# Fitting an antibody to a Chitinophagaceae dehydratase

How can a binder cover greasy side chains while accommodating the charges and backbone polar groups among them? This site on 3-hydroxyacyl-ACP dehydratase from Chitinophagaceae poses that problem for an antibody Fv. All structures and outcomes here are computed predictions, not measurements, and real binding may differ.

Target: MLQENILELVPQRPPFLMIDGVLASDDKKTVTSFIIKEDNILVKDGKFSEAGLIENIAQTAAARAGVTALRKNKPVAIGYIAAVQNLEIIALPEVNNTIHTEITADNEILNVLLISGTATCNGKLLAKCNMKIFIDQNKKPQT

Starting design: VH: EVKLVESGPELKKPGETVKISCKASGFPSILAFYNWVKQAPGKGLKWMGWIETFFGYPTYADDFKGRFAFSLETSASTAYLQINNLKNEDTATYFCARTNMSRVHQDYWGQGTTLTVSS VL: DIVMTQAPATLSVTPGDRVSLSCRASQSLGTTVYWYQQKSHESPRLLLKYNGSGGSGIPSRFSGSGSGSDFTLTINSVEPEDVGMYYCQNLGTKLFTFGGGTKLEIK

The two are predicted to dock like this:
């Protein structure tokens, strides 16, 4: 685990936080982990939902931006999901499983980040997609 | 900036159906949550549940399982609260509130829709 | 469902008073409680998140304390514009229930 405190990297907070920590981040890829707990707001019938997987991928992109901001002594910016493309959801993971999510930074133009993301559990694919993330550099998260 | 505008006041009779709308403008994320909140005259806020905007899956508080239905316009820029088989106790102001997960501390609230149910 | 109990139901005060509003949860929530202010004929406004201090635009006289199942909103020096209803909200479970509210009024 390269970063110790996810709360310094992303603006999301419990109960809306869908990642636990960054395992690795370089100039192209970022990997996070997340343990699915029964009380998670995006768990239904013992499984992490489709919306949960999408948000987990998006928060992995937010964590990547947070690592970059921290290394440059800049505040964490607020981002949002502008589009999701090529979405494939293979399986929904059960409570008490850990998911690992990798994003690849495909391109960044102005305030728009294009990523490819995959979520896996025990080495098996759960979901993949492409995302367009808008980064709002004019607004800061509130504490 | 997200702005929420709810539909205008409703006057209904018991047994009828109402559909209240909540239109978002300036909406930044395709995945968010519309919360619905009831406030009867002179009473407190009561959370009814929410609907997530990407797949349209609702969650209802226990007291609102049954006659109440949350739905979305295809674009998810408008959320709906439908109340079937209206009762006098449905008389209330109904607020929509939109929670963006990346801006979790900035809930956006509609102005409220007043519903009066009387014979 | 979790029950959020607020006390007192009504609090009549003089401007300048330090006041405390209680919110008790039927199970432990850690600090995952929000506070809202609702003035007459208005929509609720988020006042405090995580039972802590307010964000941008919230006067510093408002603060939260407590954790677990007992939470307190404190207004260090009440001003006339603080009249209204105050609600705590559970965010620690899947159902985001509100407390019954406390009415703050000026004598």

Binder residues are marked HC (heavy chain) or LC (light chain), and unmarked residues belong to the target. Numbering is sequential along each chain.

## HC L31→R, F33→Y, M101→G and LC Y50→G

What happens when four contacting side chains change, two to glycine?

Result: Affinity is expected to fall sharply. HC R31 forms a salt bridge with E55, HC Y33 trades L42 for F16, and the binder shifts. The glycines give up contacts with R13, P14, F16, M18 and E55, which may outweigh the new charge pair.

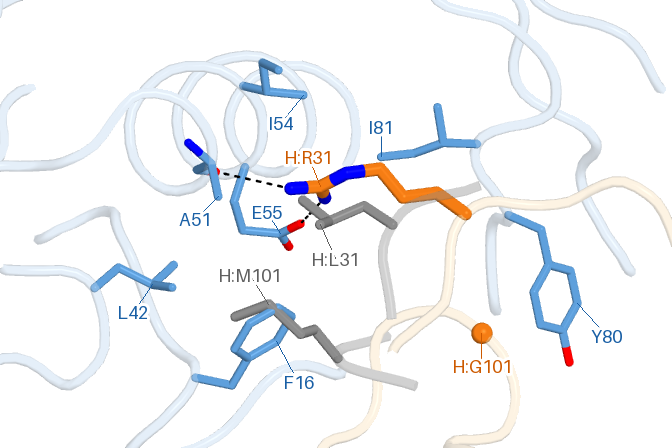
HC L31→R and M101→G near F16, E55 and I81, with old side chains gray, new ones orange and target residues blue. Only one of the repeated predictions is pictured each time, with dashes for its possible hydrogen bonds; only those that persist from model to model count as bonds in the text.

## HC R103→P

Does proline suit this CDR-H3 position?

Result: The variant is more likely to bind, by the model, and becomes the running best. Proline keeps arginine's contact with I78 and adds P11. Removing a positive charge beside K139 probably also relieves repulsion.

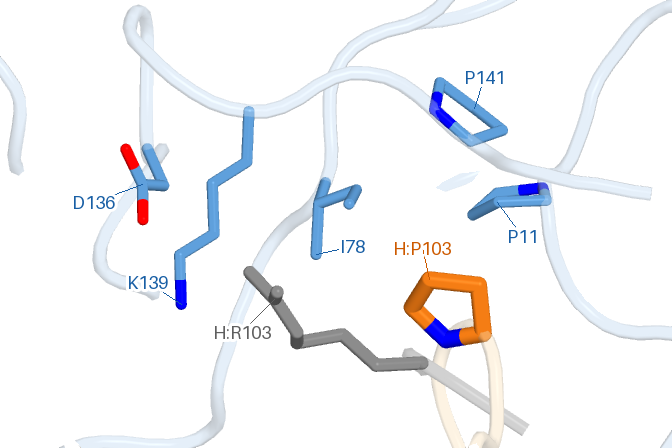
HC R103→P beside P11, I78 and K139.

## HC S29→F, F55→W, Y108→H and LC F96→I

What follows from changing aromatics across four loops?

Result: Binding becomes far less likely, by the model. HC W55 reaches I89, but HC F29 loses serine's hydrogen bond to I81, and neighbouring HC I30 loses its backbone bond there. LC I96 lets go of I41, while HC position 108 makes no lasting contact either way.

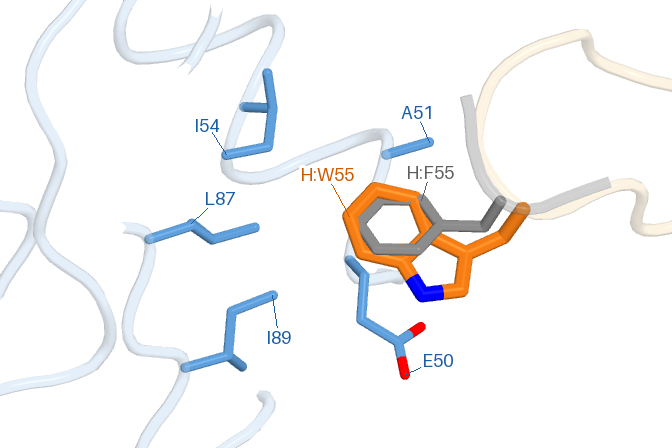
HC F55→W among E50, I54, L87 and I89.

## HC F54→L

How does a smaller hydrophobic residue fare in CDR-H2?

Result: This mutation is expected to enhance affinity and is kept. Phenylalanine lies against V84 and L87, whereas leucine meets the helix residue I54, where its branched shape may fit better.

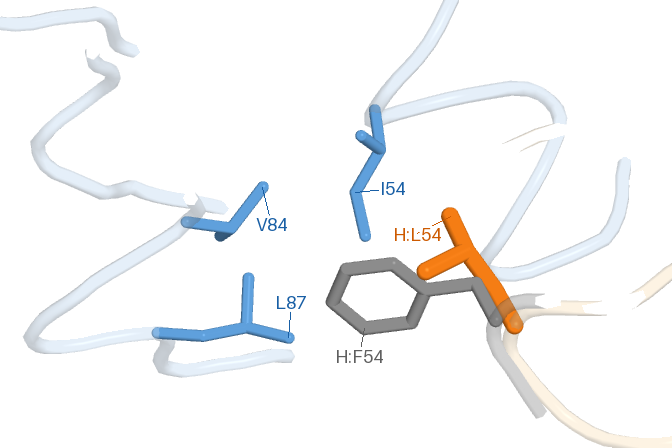
HC F54→L with I54, V84 and L87.

## HC M101→F

What if a ring replaces methionine in CDR-H3?

Result: Predicted affinity holds level, and the running best stands. Phenylalanine retains F16, M18 and E55 and adds L42, but the wider contact brings no evident benefit.

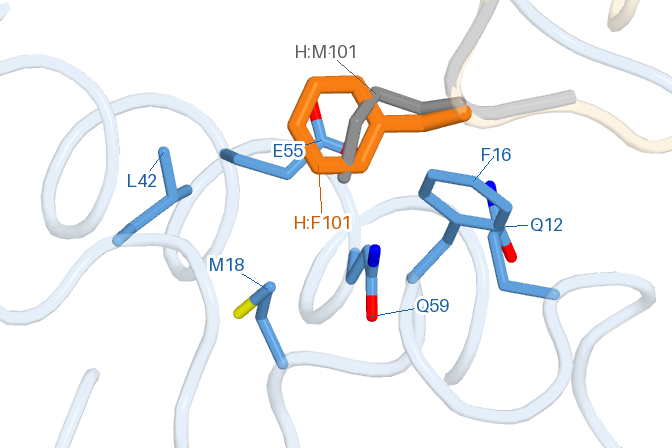
HC M101→F amid F16, M18, L42 and E55.

## HC S29→F, L31→F, L54→M and LC K49→T

How do two CDR-H1 phenylalanines combine with CDR-H2 and framework changes?

Result: Together they are expected to reduce affinity greatly. HC F31 trades E55 for I81 and V84, and HC M54 adds A51, but HC F29 leaves Y80. HC I30 again loses its backbone bond to I81, suggesting that added bulk displaces the loop. LC position 49 has no stable contact before or after.

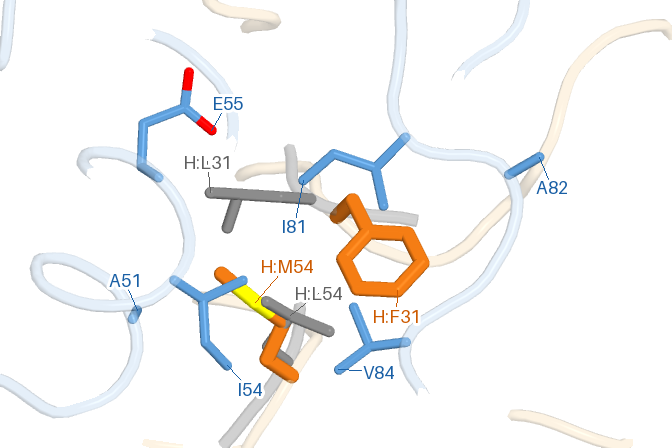
HC L31→F and L54→M near I54, E55 and I81.

## LC L91→I

Does the branch point matter in CDR-L3?

Result: Binding is about as likely, by the model, so leucine stays. It rests on P15 and F16, while isoleucine only grazes P14 and P15, suggesting that close packing here matters little.

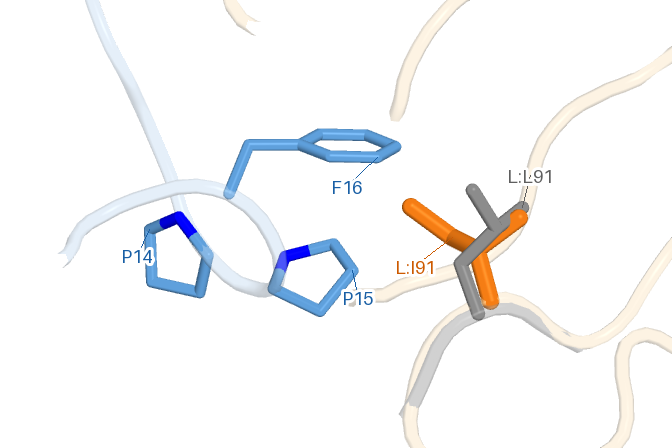
LC L91→I beside P14, P15 and F16.

## HC P28→I, N100→G, M101→F and V104→N

What comes of one CDR-H1 mutation and three in CDR-H3?

Result: The set is expected to enhance affinity, and all four carry forward. HC N104 keeps valine's contacts with I78 and P141 and hydrogen bonds to the backbone of K140 and Q142. HC F101 adds L42, HC I28 loosens contact with Y80, and HC G100 brushes F16. HC S29 also regains its bond to I81. No single mutation can take the credit, and HC M101→F alone is neutral.

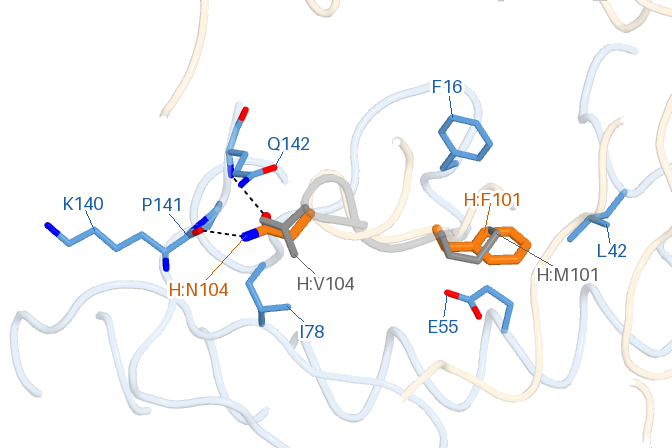
HC M101→F and V104→N with F16, L42, K140 and Q142.

## HC N104→K

What does a positive charge do at this CDR-H3 position?

Result: Expected affinity is essentially unchanged, and asparagine remains. Lysine exchanges the bonds to K140 and Q142 for a salt bridge with D136, perhaps an even trade.

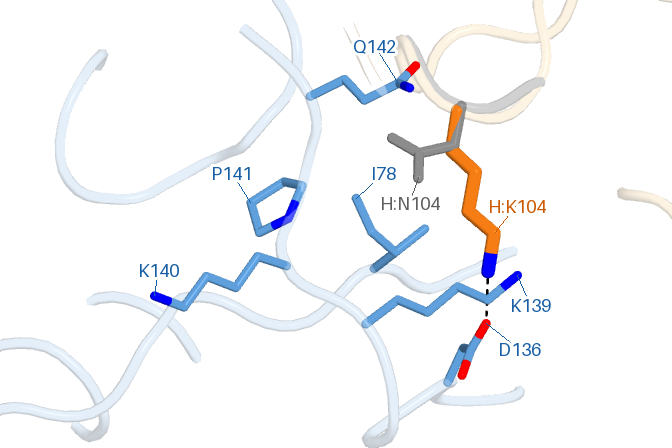
HC N104→K near D136, K140 and Q142.

## HC L31→Q, Y57→L, S102→K and LC F96→D

How does the interface respond to mostly polar replacements?

Result: By the model, this variant is much less likely to bind. HC Q31 bonds to the A51 backbone but leaves E55, and HC K102 meets I78. HC L57 lacks tyrosine's hydrogen bond to E50, and LC D96 abandons I41, plausibly because a carboxylate suits that greasy neighbour poorly.

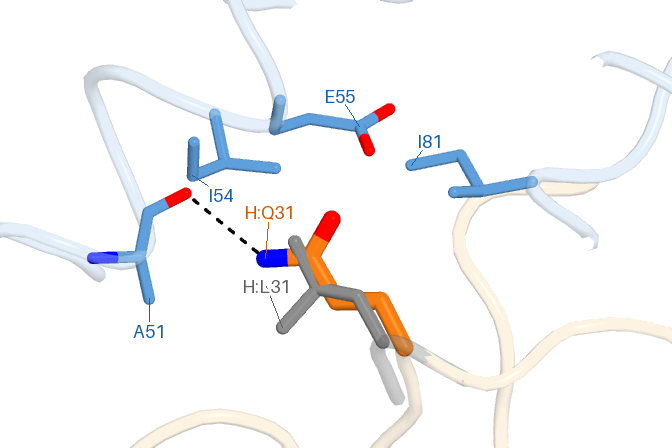
HC L31→Q beside A51, E55 and I81.

## HC P58→R, T99→D, G100→D and F101→M

What about arginine in CDR-H2, with two aspartates and methionine in CDR-H3?

Result: The combination is expected to reduce affinity. HC D99 has less contact with F16 than threonine does, and HC M101 lacks the ring's contacts with M18 and L42. HC R58 and HC D100 merely skim K44 and Y80, respectively. Placing acids beside this hydrophobic patch may be costly.

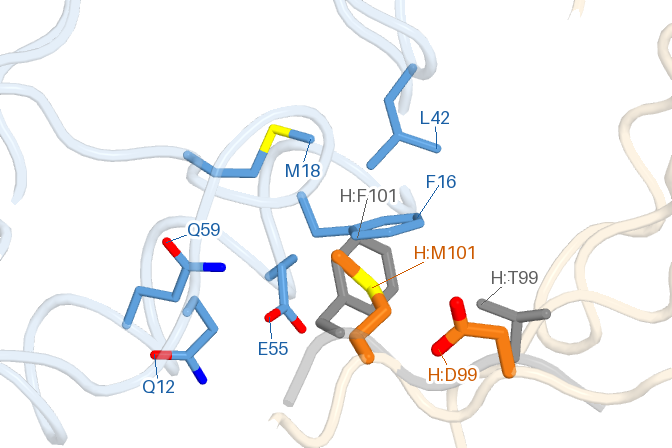
HC F101→M and T99→D near F16, M18 and L42.

## LC Y50→F

Does this CDR-L2 hydroxyl count?

Result: Predicted affinity stays similar, and tyrosine is retained. Phenylalanine loses the hydrogen bond to the P14 backbone but lies against both R13 and P14, which may compensate.

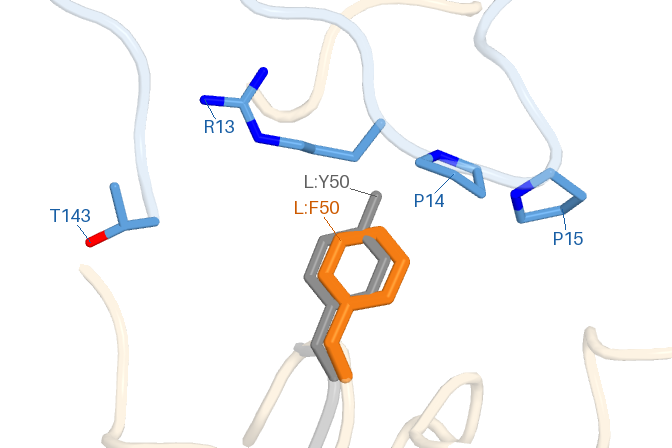
LC Y50→F beside R13 and P14.

## HC Y34→M

What does methionine do at this CDR-H1 position?

Result: The modelled likelihood of binding hardly moves, and the running best is unchanged. Neither side chain holds a target contact, which may explain the tolerance.

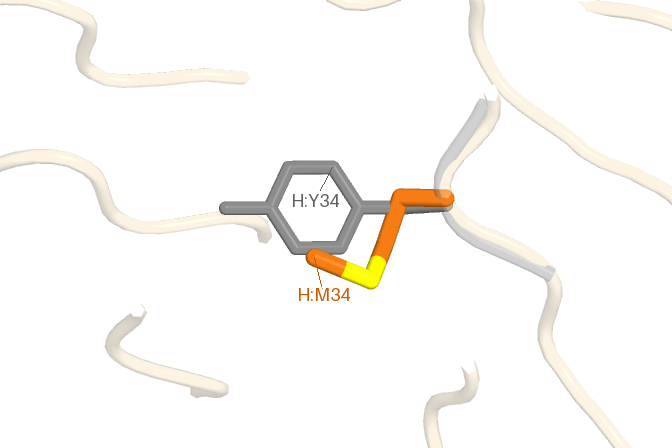
HC Y34→M, with no target residue close enough to draw.

## HC F27→V, L31→M, F101→I and LC Y50→H

What happens when three aromatics shrink and a leucine becomes methionine?

Result: The variant is less likely to bind, by the model. HC V27 loses Y80, HC M31 trades A51, E55 and I81 for L42, and HC I101 misses M18 and L42. LC H50 preserves tyrosine's contacts, so lost heavy-chain packing seems the likelier cause.

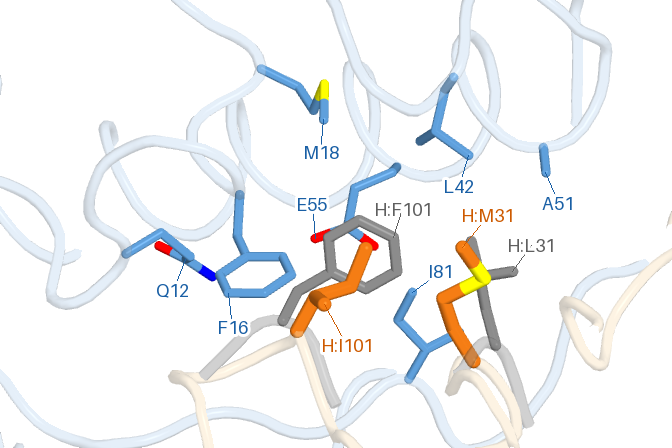
HC F101→I and L31→M among F16, M18, L42 and E55.

## The overall best design

The best design carries HC P28→I, F54→L, N100→G, M101→F, R103→P and V104→N. It is far more likely to bind than the start, by the model, and its interface is predicted with confidence.

Final design: VH: EVKLVESGPELKKPGETVKISCKASGFISILAFYNWVKQAPGKGLKWMGWIETLFGYPTYADDFKGRFAFSLETSASTAYLQINNLKNEDTATYFCARTGFSPNHQDYWGQGTTLTVSS VL: DIVMTQAPATLSVTPGDRVSLSCRASQSLGTTVYWYQQKSHESPRLLLKYNGSGGSGIPSRFSGSGSGSDFTLTINSVEPEDVGMYYCQNLGTKLFTFGGGTKLEIK

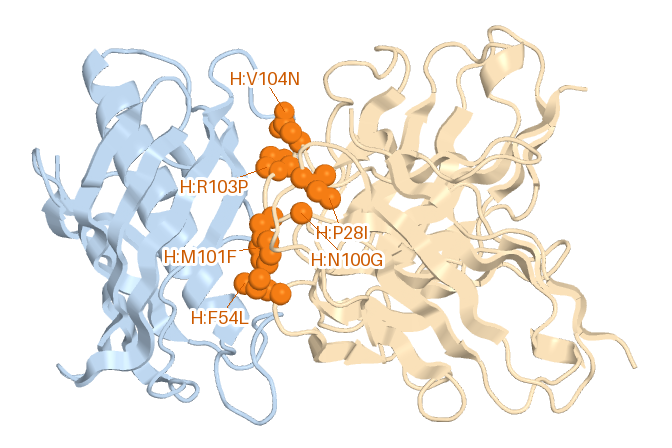
The final complex, with the target pale blue, the binder pale orange and mutated side chains as orange spheres.

## What does this target want from a binder?

The predictions favor hydrophobic packing edged with hydrogen bonds. In CDR-H1, small polar HC S29 and the HC I30 backbone bond to I81, while HC L31 touches A51, E55 and I81. In CDR-H2, leucine at HC 54 and aromatics at HC 55 and 57 cover the helix around E50 and I54.

Methionine or phenylalanine at HC 101 suits F16 and M18. Proline is favored over arginine at HC 103, and HC 104 accepts asparagine or lysine. Aromatics at LC 50 and 96 meet R13 and I41, respectively.

The predictions argue against bulk at HC 29, replacing HC L31 or LC F96, glycine at HC 101 or LC 50, and acids near F16. Each of these warnings comes from combined mutations, so the individual costs remain uncertain.